Student: The target is a bacterial isobutyryl-CoA mutase, possibly just one domain: MSESAAIRVVMAKPEAGGKGTPAPAKLVDAFREAGLDTVQAGDEQTPGALADAVVREGADAICVTSLLGAHEEVFGGLLDELRERGAGHVVVFGGGIIPTTDIEVLKERGVAEVFTMGTSPTAVAEWLHEHVRQSSGV

The starting binder is a nanobody: DVQLVESGGGVVQPGGSLRLSCVASGYSGTFGMMGWYRQAPGKEREKVAHIYITGVENYADSAKGRFTISRDESKNTVYLQMNSLRPEDTAAYYCRAGSAYTYKVYWGQGTLVTVSS

Modelled complex:
Amino acid sequence: MSESAAIRVVMAKPEAGGKGTPAPAKLVDAFREAGLDTVQAGDEQTPGALADAVVREGADAICVTSLLGAHEEVFGGLLDELRERGAGHVVVFGGGIIPTTDIEVLKERGVAEVFTMGTSPTAVAEWLHEHVRQSSGV
Amino acid sequence: DVQLVESGGGVVQPGGSLRLSCVASGYSGTFGMMGWYRQAPGKEREKVAHIYITGVENYADSAKGRFTISRDESKNTVYLQMNSLRPEDTAAYYCRAGSAYTYKVYWGQGTLVTVSS
């Protein structure tokens, strides 16, 4: 749509102990090539730190790019922290090896989507444009 | 229905100032975020500034140092003070508001800002 702005996405790769590493460069580059404005999360990637990064960057979405266990705690905590900061409109999504039943639970809690290994970055970007630019009605 | 109504646009000379306002009605509660986007003729809509319910402000690089966003105590009115205006700031300026809890966002109809001599 000619009315859309560039979507800013915080890229997160949380690990155990509340730390994180940079999201994979190839994924970040692919998202940028698809028209997304990506920003790496910092070294501190607790749910609170990630929510702080989202608000600080004015991001429209956050991608959790590696889900090595504890995915319900990571996503649940992130959703709670975003809502506490007034950022519940921010699209939370991710990718990884997660059982389908767990994905359904995450989506019921408010995670917008969890993509599998077979989904191209272009398809993700197209999906984001639709979800971020939705007109709201009440 | 939720409505966002912008005002304060107009014609101003380079170096001038304008103050935009956006008043929301029909929303039960307080928006988590309110902000401004703009769209120049033939260009894509771009972020200008956001302010969150916590008071945190976020600015696009093009706005930093010249524009100031603020939100009144009711938290359903947002302002954009635009100083040192330049011809490239000419655009329709749109108010945007985001829910604190869901992916819902709302847009205003826009107010035109023209910077020319």
């Amino acid at each position: 749509m000619s009315e859309s702005a560039a979507i800013r996405v915080v890229m997160a790769k949380p690990e155990a102990g509340g730390k994180g590493t940079p999201a994979p460069a190839k994924l970040v580059d692919a998202f940028r090539e698809a028209g997304l404005d990506t920003v790496q999360a910092g070294d501190e990637q607790t749910p609170g730190a990630l929510a702080d990064a989202v608000v600080r960057e004015g991001a429209d979405a956050i991608c959790v790019t590696s889900l090595l266990g504890a995915h319900e705690e990571v996503f649940g905590g992130l959703l709670d922290e975003l809502r506490e900061r007034g950022a519940g409109h921010v699209v939370v999504f991710g990718g990884g090896i997660i059982p389908t039943t767990d994905i359904e639970v995450l989506k019921e809690r408010g995670v917008a989507e969890v993509f599998t290994m077979g989904t191209s970055p272009t398809a993700v970007a197209e999906w984001l444009h639709e979800h971020v630019r939705q007109s709201s009605g009440v | 229905d939720v409505q966002l109504v912008e005002s304060g646009g107009g014609v101003v000379q380079p170096g001038g100032s304008l103050r935009l306002s956006c008043v929301a009605s029909g929303y039960s509660g307080t928006f988590g975020m309110m902000g401004w986007y703009r769209q120049a003729p033939g260009k894509e809509r771009e972020k200008v500034a956001h302010i969150y319910i916590t008071g945190v402000e976020n600015y696009a690089d093009s706005a930093k140092g010249r524009f100031t966003i603020s939100r009144d105590e009711s938290k359903n009115t947002v302002y954009l003070q635009m100083n040192s205006l330049r011809p490239e700031d000419t655009a329709a300026y749109y108010c945007r508001a985001g829910s604190a809890y869901t992916y819902k966002v709302y847009w205003g109809q826009g107010t035109l800002v023209t910077v020319s001599s």

Where do they meet?

Tutor: The binder's CDR3 lies along the target loop around Gly88 and His89, while CDR2 meets the target's helical residues Val55, Arg56 and Arg85. Numbering is sequential along each chain, not an antibody scheme. All structures and binding outcomes here are computed, not measured.

Student: Binder Gly98 only grazes target His89. Evaluate Gly98 to Ala: better binder, worse, or equivalent?

Tutor: Predicted to be equivalent, so the starting design remains the current lead. Ala98 rests against His89 and contacts form with target Arg83 and Ala87, but binder Ser99 loses its hydrogen bonds to His89. Gains and losses may cancel.

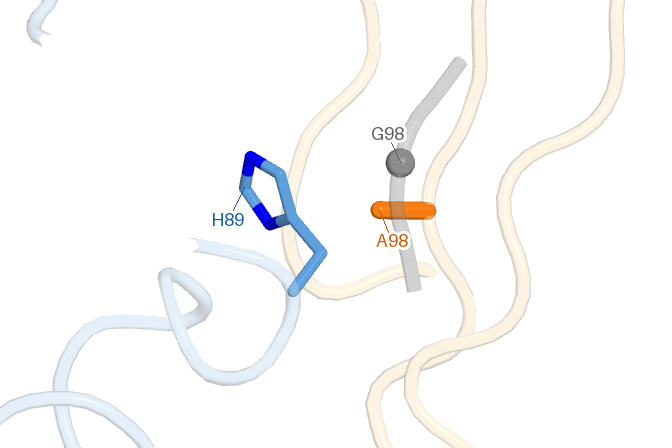
Gly98 to Ala beside target His89, with the old residue gray, the new orange and the target blue. These views use one predicted model apiece and draw its polar contacts as dashes; the discussion ignores those that don't recur across predictions.

Student: Binder Gly32 brushes target Arg85 and Gly86, and binder Thr102 shares a backbone hydrogen bond with target His89. Good or bad for binding: Gly32 to Ser with Thr102 to His?

Tutor: Very bad, by prediction. No reliable binding arrangement emerges, so there are no new contacts to read, and neither mutation can be blamed alone.

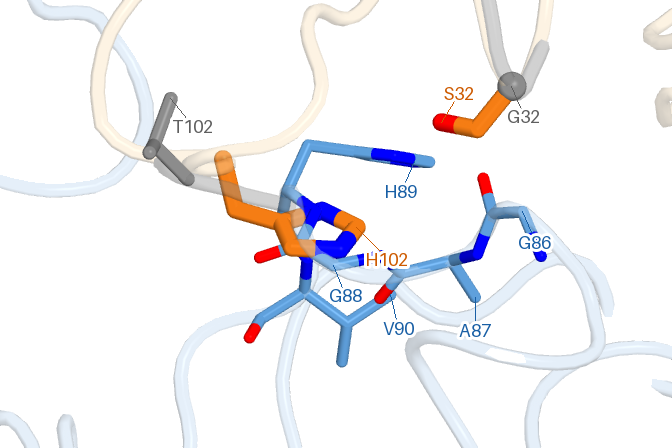
Gly32 to Ser and Thr102 to His, overlaid on the lead's pose beside target Gly86 through Val90.

Student: Does Thr102 to Val alone, at that same backbone contact, improve or worsen binding?

Tutor: It greatly worsens predicted binding, leaving the nanobody's placement uncertain. Valine is similar in size but has no hydroxyl, which may help shape this version of the loop.

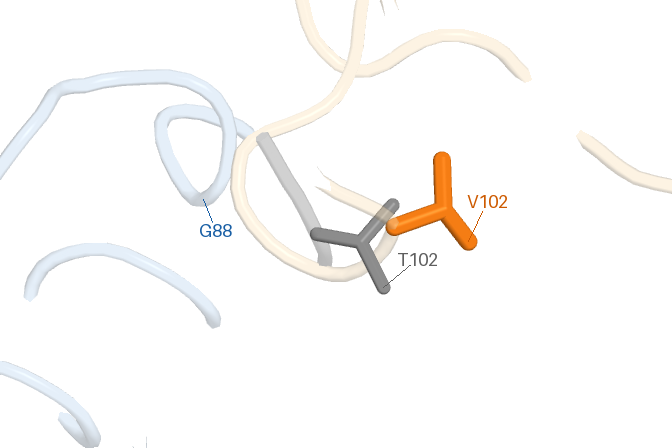
Thr102 to Val, overlaid on the lead's pose near target Gly88.

Student: Binder Ala100 sits against target Gly86 and pairs backbones with Gly88. Which way does binding move with Ala100 to Tyr?

Tutor: Sharply downward in the prediction, with no dependable pose. A backbone held so close to the target probably leaves little room for a ring.

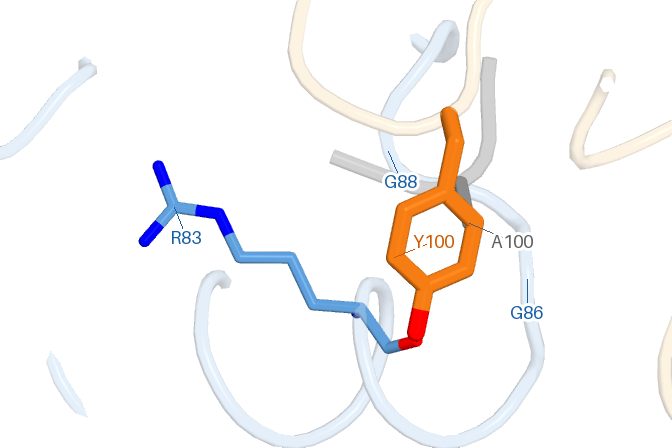
Ala100 to Tyr with target Arg83, Gly86 and Gly88.

Student: Binder Gly32 skims target Arg85 and Gly86, as binder Tyr106 does target Ser136 and Gly137. How would you evaluate Gly32 to Gln with Tyr106 to Ser?

Tutor: As a much worse predicted binder, with no convincing complex. Losing glycine's flexibility or tyrosine's bulk could disturb the loops, but this candidate cannot separate the two.

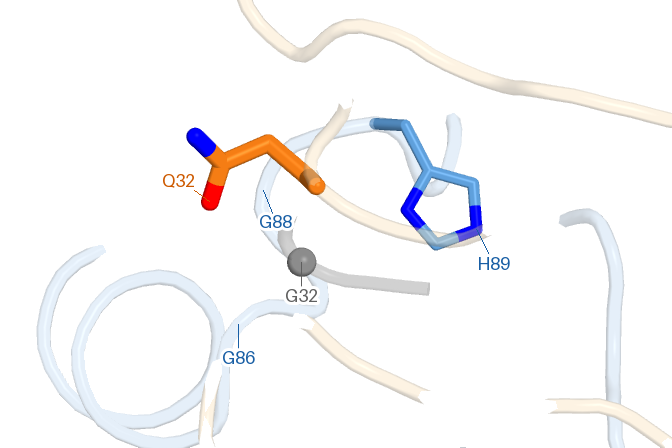
Gly32 to Gln with target Gly86, Gly88 and His89.

Student: In CDR2, Tyr52 leans on target Val55. Is Tyr52 to Met good or bad?

Tutor: Very bad for modelled binding, and the pose becomes uncertain. Methionine is hydrophobic, but its flexible chain may be a poor substitute for a flat, rigid ring.

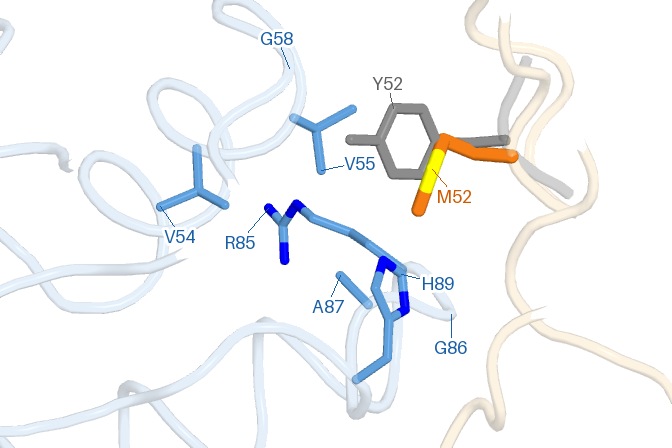
Tyr52 to Met among target residues including Val55, Arg85 and Ala87.

Student: Back at binder Gly98, with its faint touch on target His89, does Gly98 to Phe improve or worsen binding?

Tutor: It is expected to worsen it greatly, and no trustworthy placement appears. Since alanine is tolerated, the space probably fits a methyl group but not a ring.

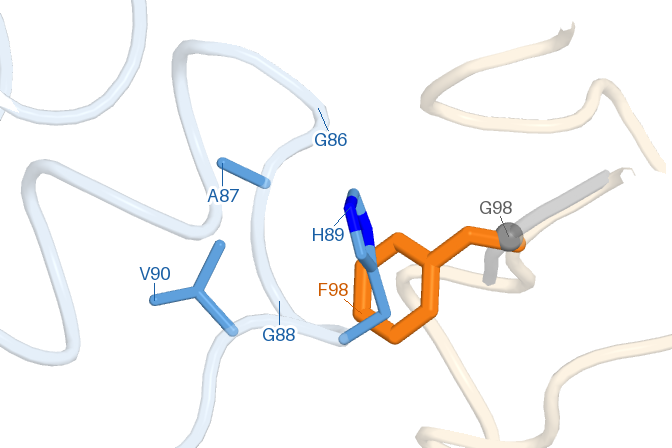
Gly98 to Phe, overlaid on the lead's pose beside target Gly86 through Val90.

Student: Binder Asn58 hydrogen-bonds to the backbone of target Arg56, and binder Ser99 uses its backbone to bond with target His89. What is the direction for Asn58 to Ser with Ser99 to Leu?

Tutor: Downward: predicted binding deteriorates. Both positions keep those bonds, yet binder Tyr103 loses contact with target Val90 and its hydrogen bonds to Gly110 and Ala112. Either mutation might shift how CDR3 sits.

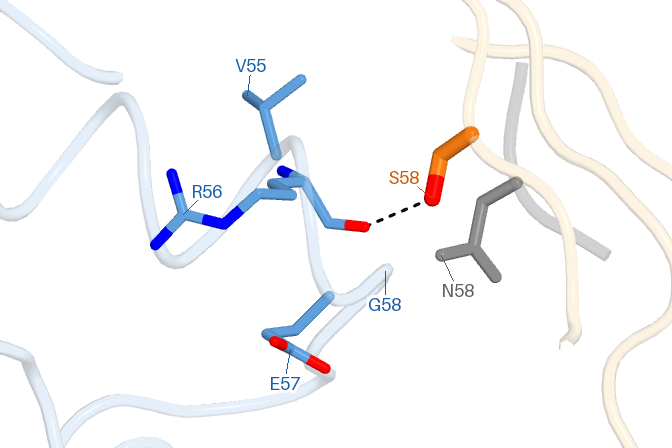
Asn58 to Ser beside target Val55 through Gly58.

Student: In the current lead, Tyr103 lies against target His89, Val90, Val91 and Ala112, and bonds to the backbones of Gly110 and Ala112. Is Tyr103 to Ile better, worse, or equivalent?

Tutor: A better predicted binder, and it becomes the current lead. Ile103 makes only light contact with target Gly88, His89 and Val90, so the contacts do not explain the gain. Perhaps a smaller hydrophobic side chain lets the loop settle more easily.

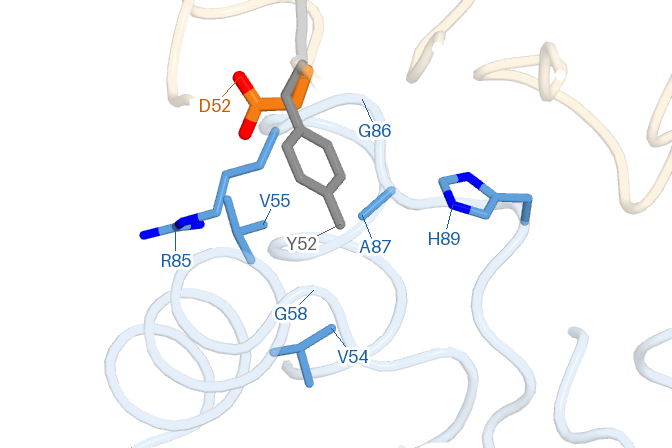
Tyr103 to Ile with target residues including His89, Val91 and Ala112.

Student: Before building on that, take the candidate that comes just ahead of it, made from the starting design. There, binder Tyr52 touches target Val55, and binder Tyr101 rests on target Arg83 and bonds to it through its backbone. Good or bad: Tyr52 to Asp with Tyr101 to Lys?

Tutor: Predicted to be very bad relative to the start, with no reliable pose. Placing a charge against valine is probably costly, though either ring's loss could matter. Only Ile103 is carried forward.

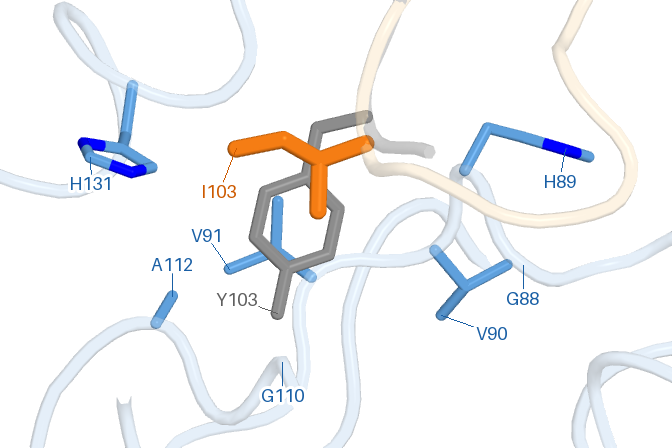
Tyr52 to Asp, overlaid on the starting pose near target Val55, Arg85 and Ala87.

Student: Binder Gly98 still grazes target His89, and binder Val105 presses against it. Does Gly98 to Ala with Val105 to Phe improve or worsen binding?

Tutor: It improves computed binding, and both mutations join the current lead. Ala98 and Phe105 both contact His89, Ile103 reaches target Val91, and framework Glu46 meets target Ala5. Binder Ser99 and Thr102 lose their backbone pairing with His89. Fuller packing around the histidine may outweigh that, though neither mutation is isolated in this background.

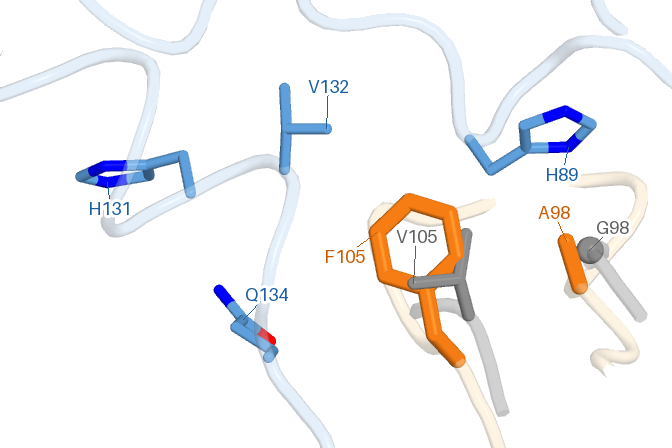
Val105 to Phe and Gly98 to Ala with target His89, His131, Val132 and Gln134.

Student: Binder Thr102 now only brushes target Gly88 and His89. Which direction does Thr102 to Val take here?

Tutor: Upward: predicted binding improves, and Val102 joins the current lead. Its own contacts stay faint, but target Gln134 gains a hydrogen bond from the Ile103 backbone and contact with Phe105. The same mutation is very damaging in the starting design. With the backbone bond at 102 already gone, the loop may no longer need threonine.

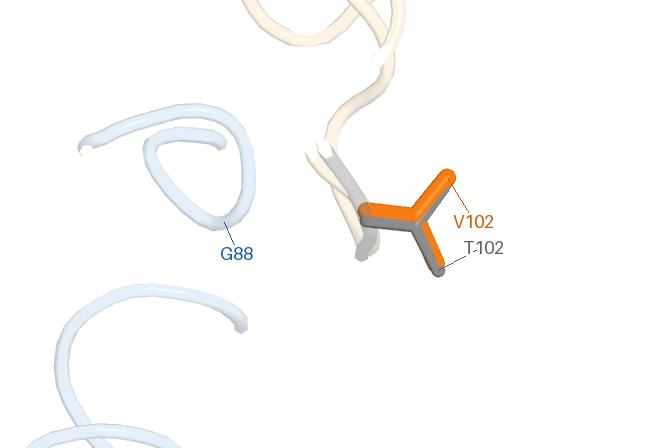
Thr102 to Val near target Gly88.

Student: Binder Ile103 touches target His89 and Val91 and bonds to Gln134, while binder Lys104 skims His89 and Gln134. Evaluate Ile103 to Gly with Lys104 to Thr.

Tutor: A far worse binder, as modelled. Gly103 hardly reaches target Gly88 and His89, Thr104 has no lasting contact, and framework Glu46 and Lys47 lose contacts near the target's N-terminus. Glycine may remove packing and loosen the loop, but the mutation at 104 could contribute.

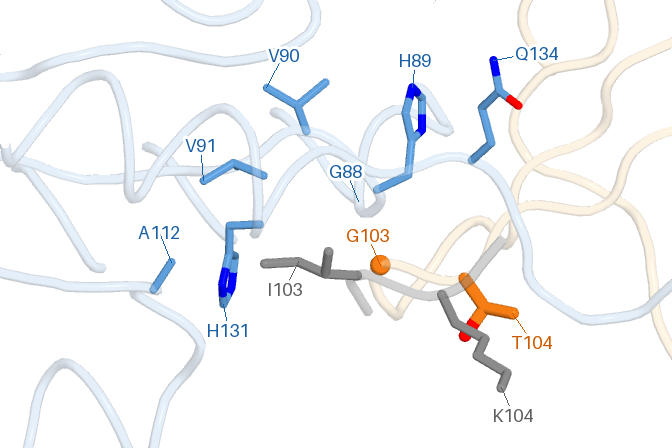
Ile103 to Gly and Lys104 to Thr with target residues including His89, Val91 and Gln134.

Student: Binder Arg96 hydrogen-bonds to the backbone of target Val132, but lies near the target's positive Arg133. Is Arg96 to Ser good or bad?

Tutor: Bad for predicted binding, so arginine stays. Ser96 makes no persistent contact. Binder Tyr37 and Phe105 reach Arg133, but Glu46 loses its hold on target Ser2, Ser4 and Ala5. Arginine's reach and hydrogen bond seem worth the nearby repulsion.

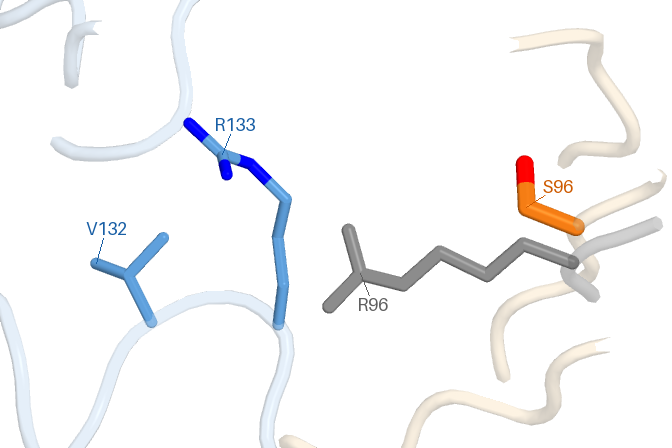
Arg96 to Ser with target Val132 and Arg133.

Student: Binder Tyr52 now rests on target Val55 and Ala87. Does Tyr52 to Asp alone improve or worsen binding?

Tutor: It severely worsens predicted binding, with no credible pose. A short, charged side chain probably cannot cover that nonpolar patch.

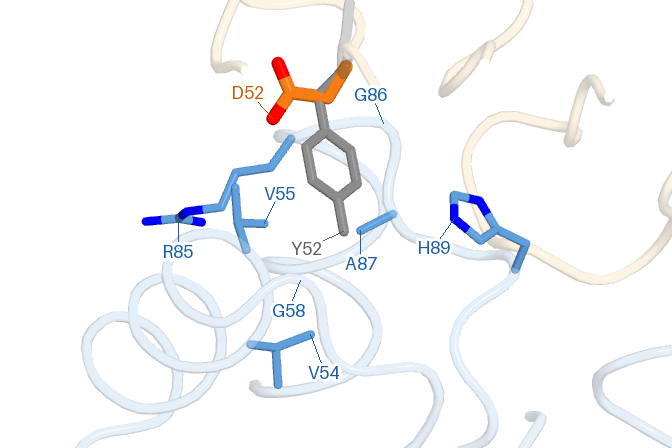
Tyr52 to Asp, overlaid on the lead's pose near target Val55, Arg85 and Ala87.

Student: Which design is best overall?

Tutor: The one carrying Gly98 to Ala, Thr102 to Val, Tyr103 to Ile and Val105 to Phe. It has a confidently modelled interface and is predicted to bind far better than the start: DVQLVESGGGVVQPGGSLRLSCVASGYSGTFGMMGWYRQAPGKEREKVAHIYITGVENYADSAKGRFTISRDESKNTVYLQMNSLRPEDTAAYYCRAASAYVIKFYWGQGTLVTVSS

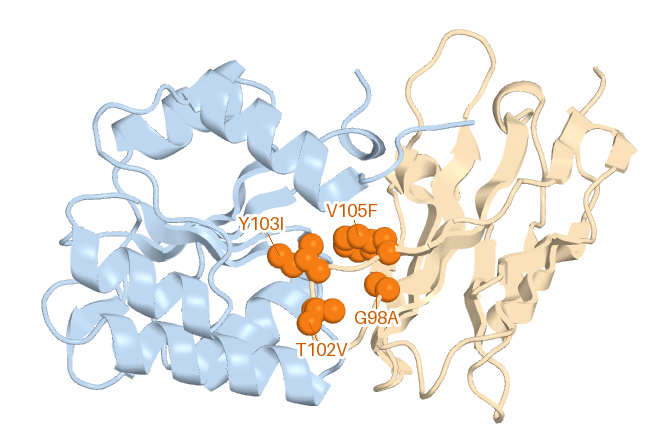
The final complex, with the target pale blue, the binder pale orange and the mutated side chains as orange spheres.

Student: What does this target want from a binder?

Tutor: The predictions favor hydrophobic packing around target His89, using a small alanine at binder position 98, isoleucine at 103 and phenylalanine at 105. Valine at 102 is favored with those in place, but not in the starting loop. They also favor keeping binder Tyr52 against target Val55 and Ala87, a small Ala100 by target Gly86 and Gly88, and the long Arg96 reaching target Val132. They disfavor rings at binder positions 98 and 100, methionine or aspartate at 52, and trimming 103 and 104 together.